The binder covers a long helical surface of its target, a permease from an unclassified Mycobacterium. Methionines and other nonpolar residues form a stripe along this surface, with charged and polar side chains at its edges. The starting design is a 94-residue minibinder that lays two helices against the stripe. All structures and binding effects here are computed rather than measured.

Target sequence: MQPDNLGVAAVRELARAVDRDVSEMRGFRRATVASVNTLRTDMVDMRRDITDMRQEMRSKFALTAAGQERIAGLIQQVIDGQGGTAQPAPIEEPVVGHM

Starting binder sequence: VSAAHRAFLRRMKRYLLPLEEILDRMLAPSEALVEAAEELAEEVEAEEEEEEVIERAREIAREARELERTTRRRVRRMRKRLQKKIPKLERLMS

This is the structural model for those sequences.
Amino acid sequence: MQPDNLGVAAVRELARAVDRDVSEMRGFRRATVASVNTLRTDMVDMRRDITDMRQEMRSKFALTAAGQERIAGLIQQVIDGQGGTAQPAPIEEPVVGHM
Amino acid sequence: VSAAHRAFLRRMKRYLLPLEEILDRMLAPSEALVEAAEELAEEVEAEEEEEEVIERAREIAREARELERTTRRRVRRMRKRLQKKIPKLERLMS
Repeated sequence: MQPDNLGVAAVRELARAVDRDVSEMRGFRRATVASVNTLRTDMVDMRRDITDMRQEMRSKFALTAAGQERIAGLIQQVIDGQGGTAQPAPIEEPVVGHM
Repeated sequence: VSAAHRAFLRRMKRYLLPLEEILDRMLAPSEALVEAAEELAEEVEAEEEEEEVIERAREIAREARELERTTRRRVRRMRKRLQKKIPKLERLMS
């Protein structure tokens, strides 16, 4: 089967070129999907980190505010025991962003 | 970076900014309590109050100073965490 295979060879070369182009297109698509997934993971991680920081801040600020109120109360108790005429300065409580 | 990604990251930055403001407001009351407690201790000593009252005022001043140190440490730690996240957000937005 050797007579005049040039047409068949040309069709096979075209088929190989098409297969190579399809393979390259599929590789590009996989890389694009992986890049989108990486970005999505980074954004989810960022949201989690911010949520965790707000929770930790809320906890630490509650402890600090409670300590401030206690010390202000102790100061007032000593003042009141001396004749009870002075009011303590108002203690500003920070607004904790937990909404 | 798409418009949808920038909108999400802008929303994350909006969540962070109130936290910085709250940090700035947390330390001042602890500093004010130190000043008030130290002034009280000086006043009760100058008025020659009972030793128990003087000792109590001095103890309150010590507790106020400890709270101020603890508050400053907490603010510094959280500010460092916030300061790391803001540049990361900006890099993701670019």

Each round mutates the working design, meaning the best binder so far, and compares the variant with it.

Problem 1. Binder L67 rests on target G67, Q68 and I71, and binder L89 on target M46. Is L67M/L89Q likely to strengthen binding?

Solution. No, it is predicted to weaken it, so the starting design stays. Both new side chains keep the old partners, but contacts elsewhere with target I71, I75 and Q82 disappear. Polar glutamine may suit the target methionine less well than leucine, though neither mutation is tested alone.

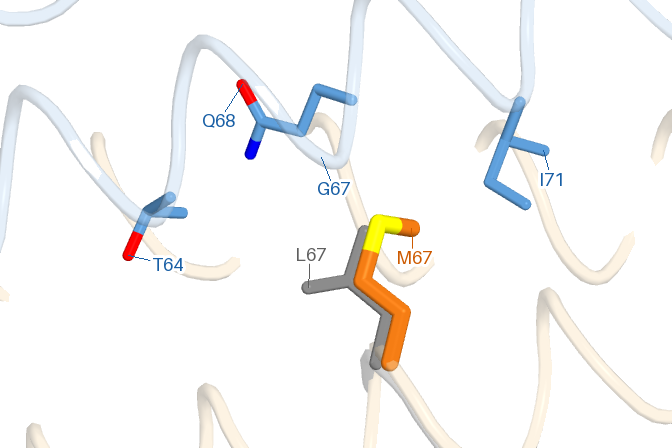
L67M beside target G67, Q68 and I71, with the old side chain gray, the new one orange and target residues blue. In every panel, a dashed line is a polar contact in that particular model; the discussion ignores those that don't recur across predictions.

Problem 2. Binder L67 touches target G67, Q68 and I71, and binder M78 touches target M53, E56 and M57. Binder R81 meets target M53 and pairs with E56, while binder L92 grazes target D42 and M46. How does L67N/M78F/R81E/L92M compare with the working design in affinity?

Solution. It is predicted to outperform it, and all four mutations carry forward. Binder F78 adds target K60 and F61 to its partners, binder N67 hydrogen-bonds to the backbone of target T64, and binder M92 settles on target D42 and M43. These gains may together outweigh placing negative binder E81 near target E56 and losing binder K85's salt bridge to target D49.

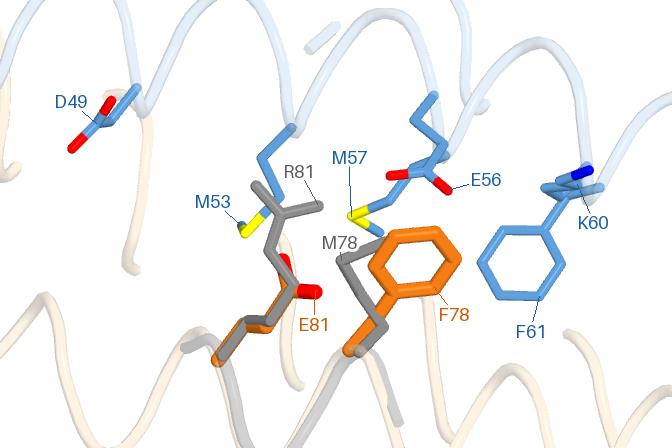
M78F and R81E with target M53, E56, M57, K60 and F61.

Problem 3. Binder A36 skims target I75, binder L40 touches target I75 and V78, and binder R56 touches target V78. Binder F78 covers the target patch from M53 to F61. Which binds more strongly, A36W/L40V/R56H/F78N or the working design?

Solution. The working design, by a large predicted margin. The variant cannot be placed reliably, so its contacts are unknown. Replacing a well-packed ring with small, polar asparagine is a plausible cause, as is crowding by tryptophan.

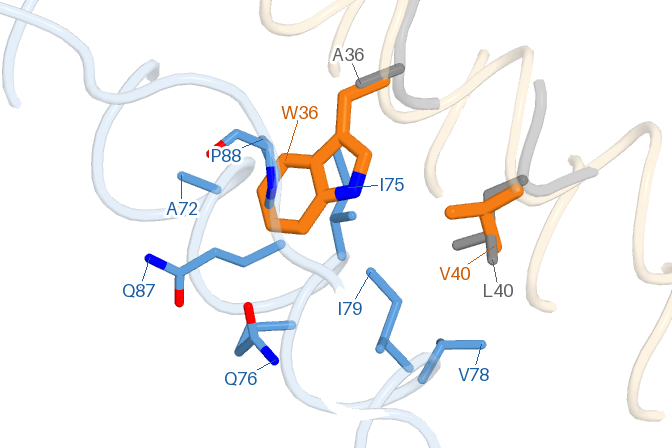
A36W and L40V overlaid near target A72, I75, V78 and I79.

Problem 4. Binder F8 lies on target M43 and R47, and binder I60 on target L74 and I75. Binder Y15 brushes target I50 and R54, and binder loop residue E49 just reaches target Q82. Would F8L/Y15F/E49Y/I60Y strengthen the grip?

Solution. No, the modelled grip is far weaker, and the mutations are dropped. The binder sits in a different place, with its Y60 around target L39 to M46 and its L8 on target A15. Tyrosine may be too bulky for the isoleucine's original site, but the other mutations could contribute.

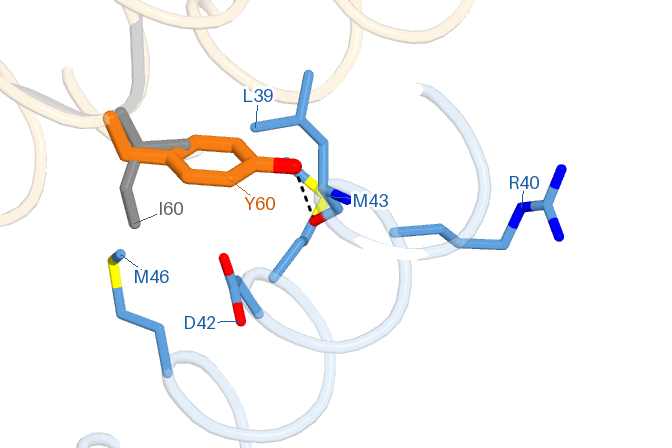
I60Y overlaid near target L39, D42, M43 and M46.

Problem 5. Binder M26 touches target F61 and T64, and its backbone hydrogen-bonds to target Q68. Binder L33 nestles among target Q68, I71, A72 and I91. Is M26Y/L33A likely to strengthen binding?

Solution. No, predicted binding falls sharply, and the working design stands. No dependable complex emerges. Alanine probably leaves much of the leucine's space empty, while tyrosine may fit less easily than flexible methionine.

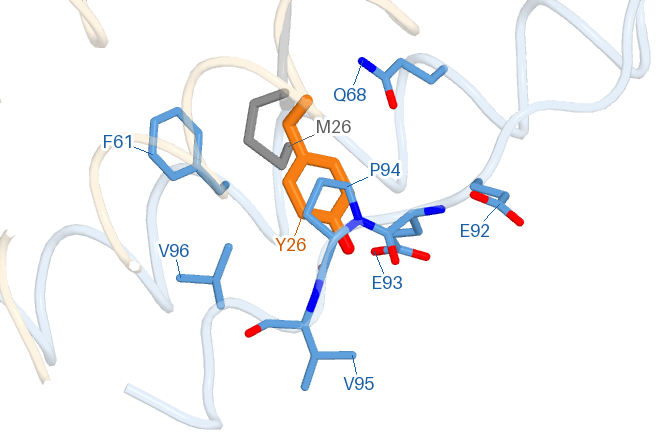
M26Y overlaid near target F61, Q68 and V95.

Problem 6. Binder Y15 lightly touches target I50 and R54, while binder M26 meets target F61, T64 and, through its backbone, Q68. How does Y15E/M26E compare with the working design in affinity?

Solution. The predictions match closely, so it is not adopted. Binder E15 gains a salt bridge to target R54. Binder E26 still touches target F61 but loses the other two partners. Gains and losses may cancel, and methionine appears dispensable here.

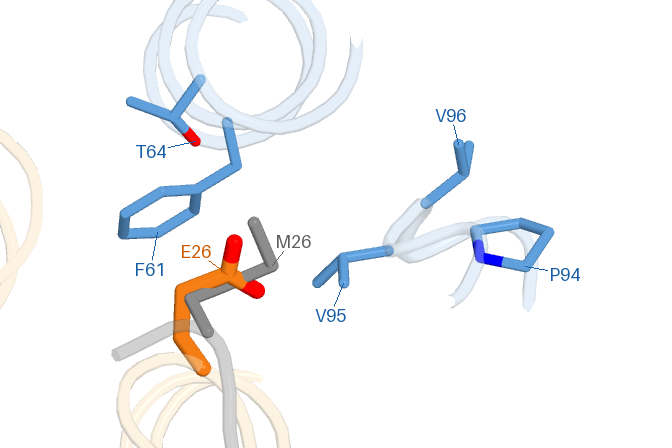
M26E beside target F61, T64 and V95.

Problem 7. Binder F8 touches target M43 and R47, binder E49 grazes target Q82, and binder M92 touches target D42 and M43. Binder E63 forms a salt bridge with target R70 and leans on I71. Which binds more strongly, F8Y/E49D/E63R/M92E or the working design?

Solution. The working design is predicted to be far stronger, and the variant's placement is uncertain. Repulsion is a reasonable explanation: in the old arrangement, binder R63 would face target R70, and binder E92 would face target D42.

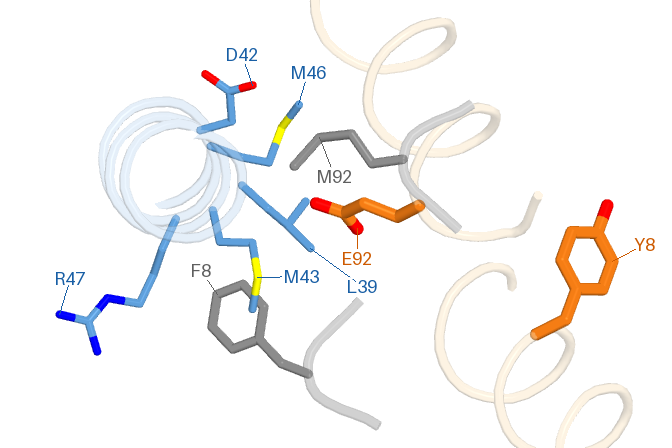
F8Y and M92E overlaid near target D42, M43, M46 and R47.

Problem 8. Binder E63 pairs with target R70 and touches I71, while binder F78 contacts target M53, E56, M57, K60 and F61. Would E63D/F78L strengthen the grip?

Solution. No, the computed grip weakens greatly, and neither mutation is kept. There is no trustworthy structure to inspect. Both mutations preserve chemical character but shrink the side chain, so aspartate may fall short of the arginine, or leucine may underfill the ring's space.

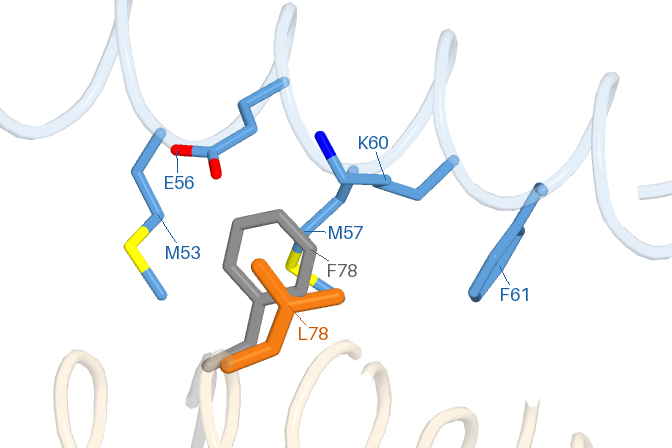
F78L against target M53, E56, M57, K60 and F61.

Problem 9. Binder I22 touches target M99, binder E49 brushes target Q82, and binder A64 touches target I71. Binder R74 lies along target K60 and F61, hydrogen-bonding to target T64 and the K60 backbone. Is I22V/E49I/A64V/R74P likely to strengthen binding?

Solution. No, much weaker binding is expected, and the variant is discarded. Its position on the target is unresolved. Proline is the main suspect because it lacks the backbone hydrogen that a helix needs, and here it falls inside the binder's second helix.

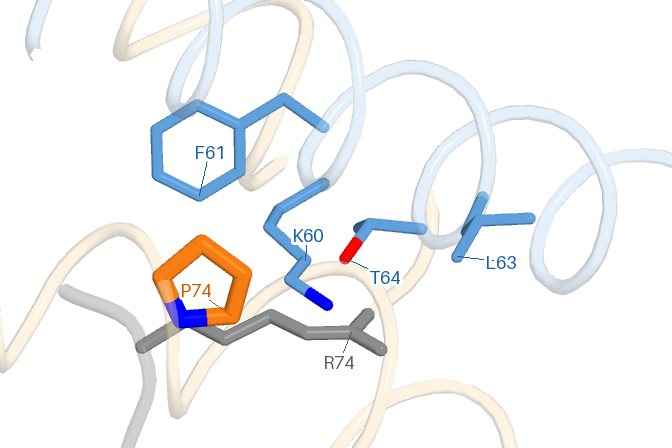
R74P overlaid near target K60, F61 and T64.

Problem 10. Binder E49 sits at the fringe of target Q82, and binder R77 forms a salt bridge with target E56. How does E49T/R77E compare with the working design in affinity?

Solution. Predicted affinity is about the same, and the working design stays. Binder T49 remains peripheral, and binder E77 has no lasting partner. The salt bridge goes, but binder E81 also no longer sits close to the like charge of target E56, which may compensate.

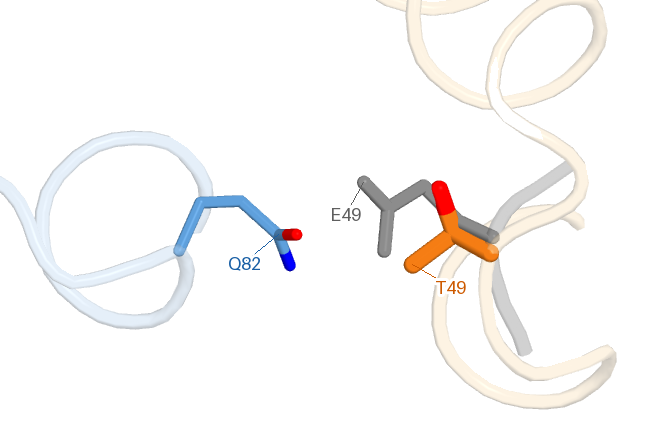
E49T beside target Q82.

Problem 11. Binder R74 rests on target K60 and F61, with hydrogen bonds to target T64 and the K60 backbone. Binder K88 touches target M46. Which binds more strongly, R74S/K88R or the working design?

Solution. Neither: they are modelled as equivalent, so nothing carries forward. Binder R88 keeps the methionine contact, while binder S74 only skims target K60 and F61. The hydrogen bonds of binder R74 apparently bring little net benefit, perhaps because water can replace them.

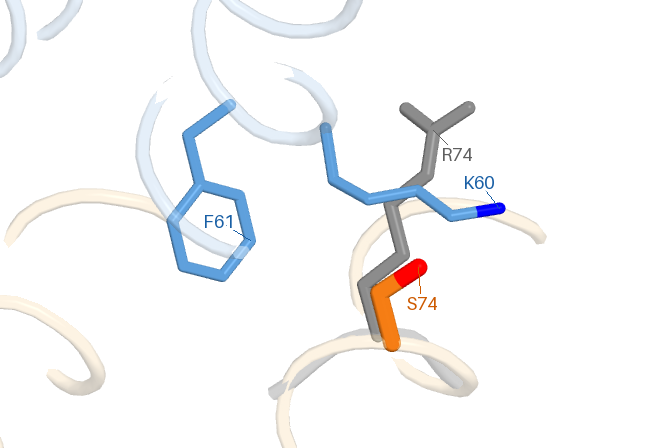
R74S overlaid near target K60 and F61.

Problem 12. Binder E59 has no regular partner on the target. Binder R74 touches target K60 and F61 and makes the hydrogen bonds just described. Would E59Q/R74L strengthen the grip?

Solution. Yes, predicted binding strengthens, and this variant becomes the working design. Binder L74 packs against target K60 and F61, while binder Q59 remains out of contact. Leucine is therefore the likelier contributor: it favors a helix, unlike proline, and offers a nonpolar surface that serine lacks, without arginine's charge beside a lysine. Farther away, binder F8 gains target F28 and L39, and binder H5 hydrogen-bonds to the backbone of target T38. Binder M26 and S30 lose their hydrogen bonds to target Q68.

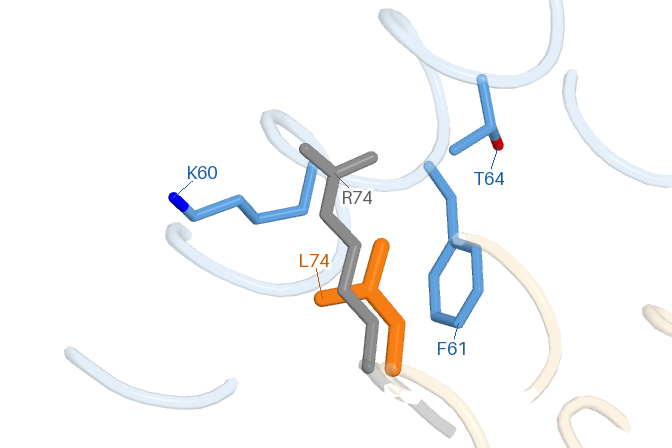
R74L overlaid near target K60, F61 and T64.

Problem 13. Binder A7 makes no consistent contact, and binder A37 only just meets target I75. Is A7Y/A37L likely to strengthen binding?

Solution. No, it is predicted to weaken binding greatly and is dropped. Binder L37 does press on target I75, and binder Y7 finds no partner. The binder shifts, however, losing contacts with target F28, T38 and L39. Leucine may act as a wedge, gaining a local contact at the expense of the overall fit.

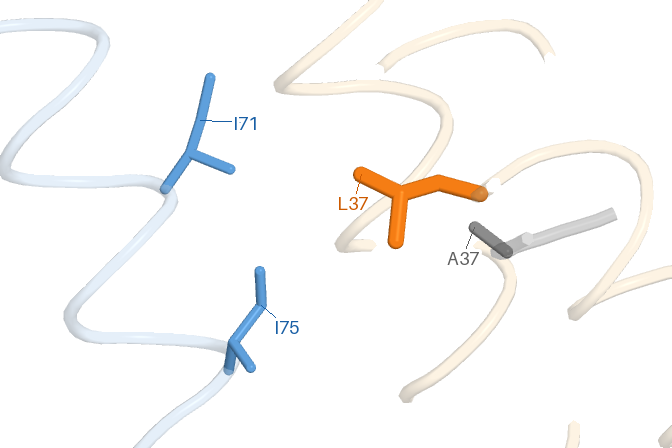
A37L overlaid near target I71 and I75.

Problem 14. Binder L16 touches target I50, binder L19 touches target R54 and M57, and binder L40 touches target I75 and V78. Binder E49 grazes target Q82. How does L16Y/L19F/L40R/E49Y compare with the working design in affinity?

Solution. Its predicted affinity falls short, so it is set aside. Binder F19 adds target I50 and M53, binder R40 hydrogen-bonds to the backbone of target I75, and binder Y49 reaches target I79. Yet the binder moves, and its F8 loses target F28 and R47. The larger side chains may displace more useful contacts than they create.

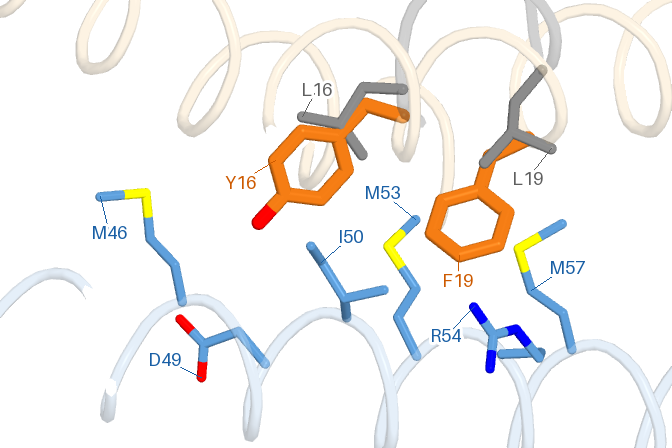
L19F and L16Y overlaid near target I50, M53, R54 and M57.

Problem 15. Binder H5 touches target L39 and M43 and hydrogen-bonds to the backbone of target T38. Binder S30 brushes target Q68. Which binds more strongly, H5D/S30A or the working design?

Solution. Neither is predicted to lead, and the working design remains. Binder D5 keeps target M43 and trades the hydrogen bond for a salt bridge with target R40, probably an even exchange. Binder A30 stays marginal.

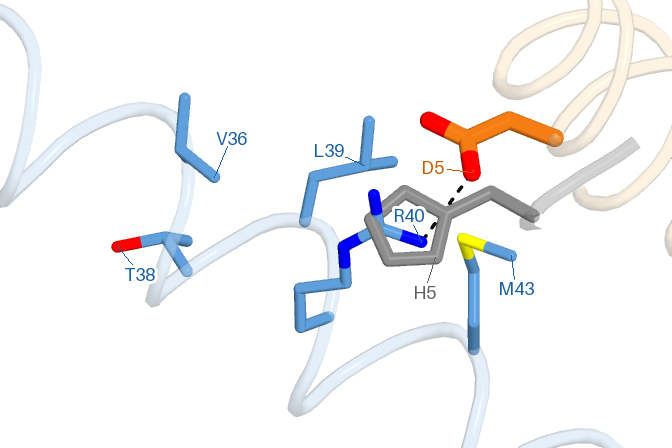
H5D among target T38, L39, R40 and M43.

Problem 16. Binder Y15 now lies on target D21, E24 and M25, hydrogen-bonding to the M25 backbone. Binder A36 skims target P3 and I75, binder E39 has no stable partner, and binder L40 touches target I75 and V78. Would Y15F/A36S/E39S/L40A strengthen the grip?

Solution. No, computed binding stays roughly where it was, and the variant is not kept. Binder F15 retains target D21 and M25, the serines add no contacts, and binder A40 largely withdraws from the target. This suggests that neither the tyrosine hydroxyl nor the packing around target V78 is essential.

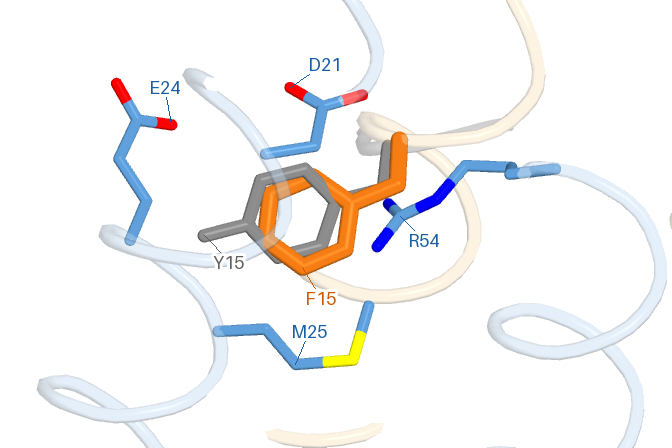
Y15F beside target D21, E24 and M25.

Problem 17. Binder A4 has no persistent contact. Binder R25 lightly touches target E13, as binder A64 does target I71 and binder T71 does target F61, T64 and Q68. Is A4Q/R25N/A64E/T71S likely to strengthen binding?

Solution. No, predicted binding is far weaker, and the working design stands. The variant has no reliable bound arrangement, and such light contacts do not explain the loss. One possibility is that binder E64 forces a charge against nonpolar target I71.

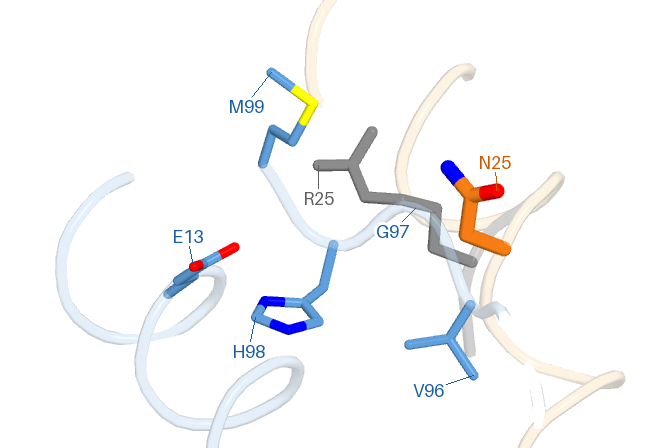
R25N overlaid near target E13, H98 and M99.

Problem 18. Binder E39 makes no regular contact, binder V75 touches target F61, and binder L82 touches target M53. Binder F78 covers target M53, E56, M57 and F61. How does E39Q/V75T/F78R/L82K compare with the working design in affinity?

Solution. It is predicted to fall far short and is discarded. No convincing complex forms in the model. Three nonpolar side chains facing the stripe become polar or charged, and burying them probably costs too much.

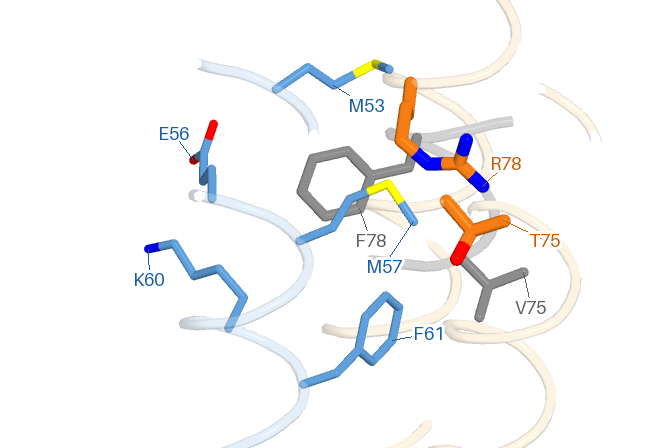
F78R and V75T overlaid near target M53, E56, M57 and F61.

The best design overall comes from round 12. It carries E59Q/L67N/R74L/M78F/R81E/L92M and is predicted to bind far better than the start.

Final binder sequence: VSAAHRAFLRRMKRYLLPLEEILDRMLAPSEALVEAAEELAEEVEAEEEEEEVIERARQIAREARENERTTRRLVRRFRKELQKKIPKLERMMS

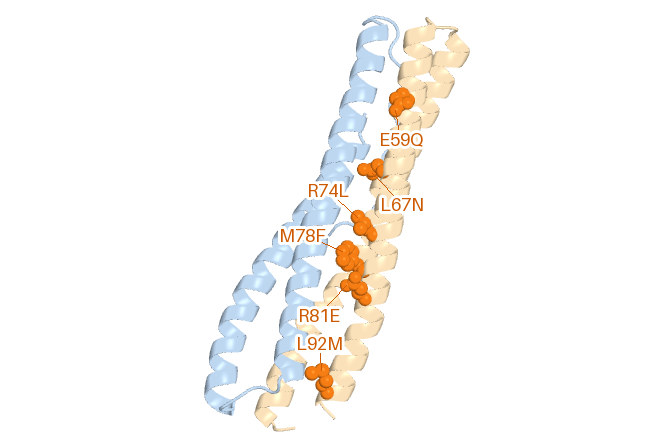
The final complex, with the target pale blue, the binder pale orange and side chains that differ from the start as orange spheres.

The predictions favor nonpolar coverage of the target's stripe, especially around its M53, M57 and F61. There they favor phenylalanine at binder position 78 and leucine at 74, supported by binder L19, L23, V75 and L82. On one side, binder F8, L89 and M92 cover target M43 and M46. On the other, binder L33 and I60 cover target I71 to I75. Because the mutations come in groups, these individual preferences are inferences.

At the polar edges, the favored design keeps binder E63 opposite target R70 and uses binder N67 to hydrogen-bond with target T64 and Q68. Binder positions 5, 15, 30, 49 and 77 appear more tolerant.

The predictions argue against polar or smaller residues at binder position 78, a shortened or reversed charge at 63, and proline within the contacting helix. They also discourage extra bulk at binder positions 37, 60 and 64. Above all, they favor side chains that fill the available space while leaving both helices seated along the target.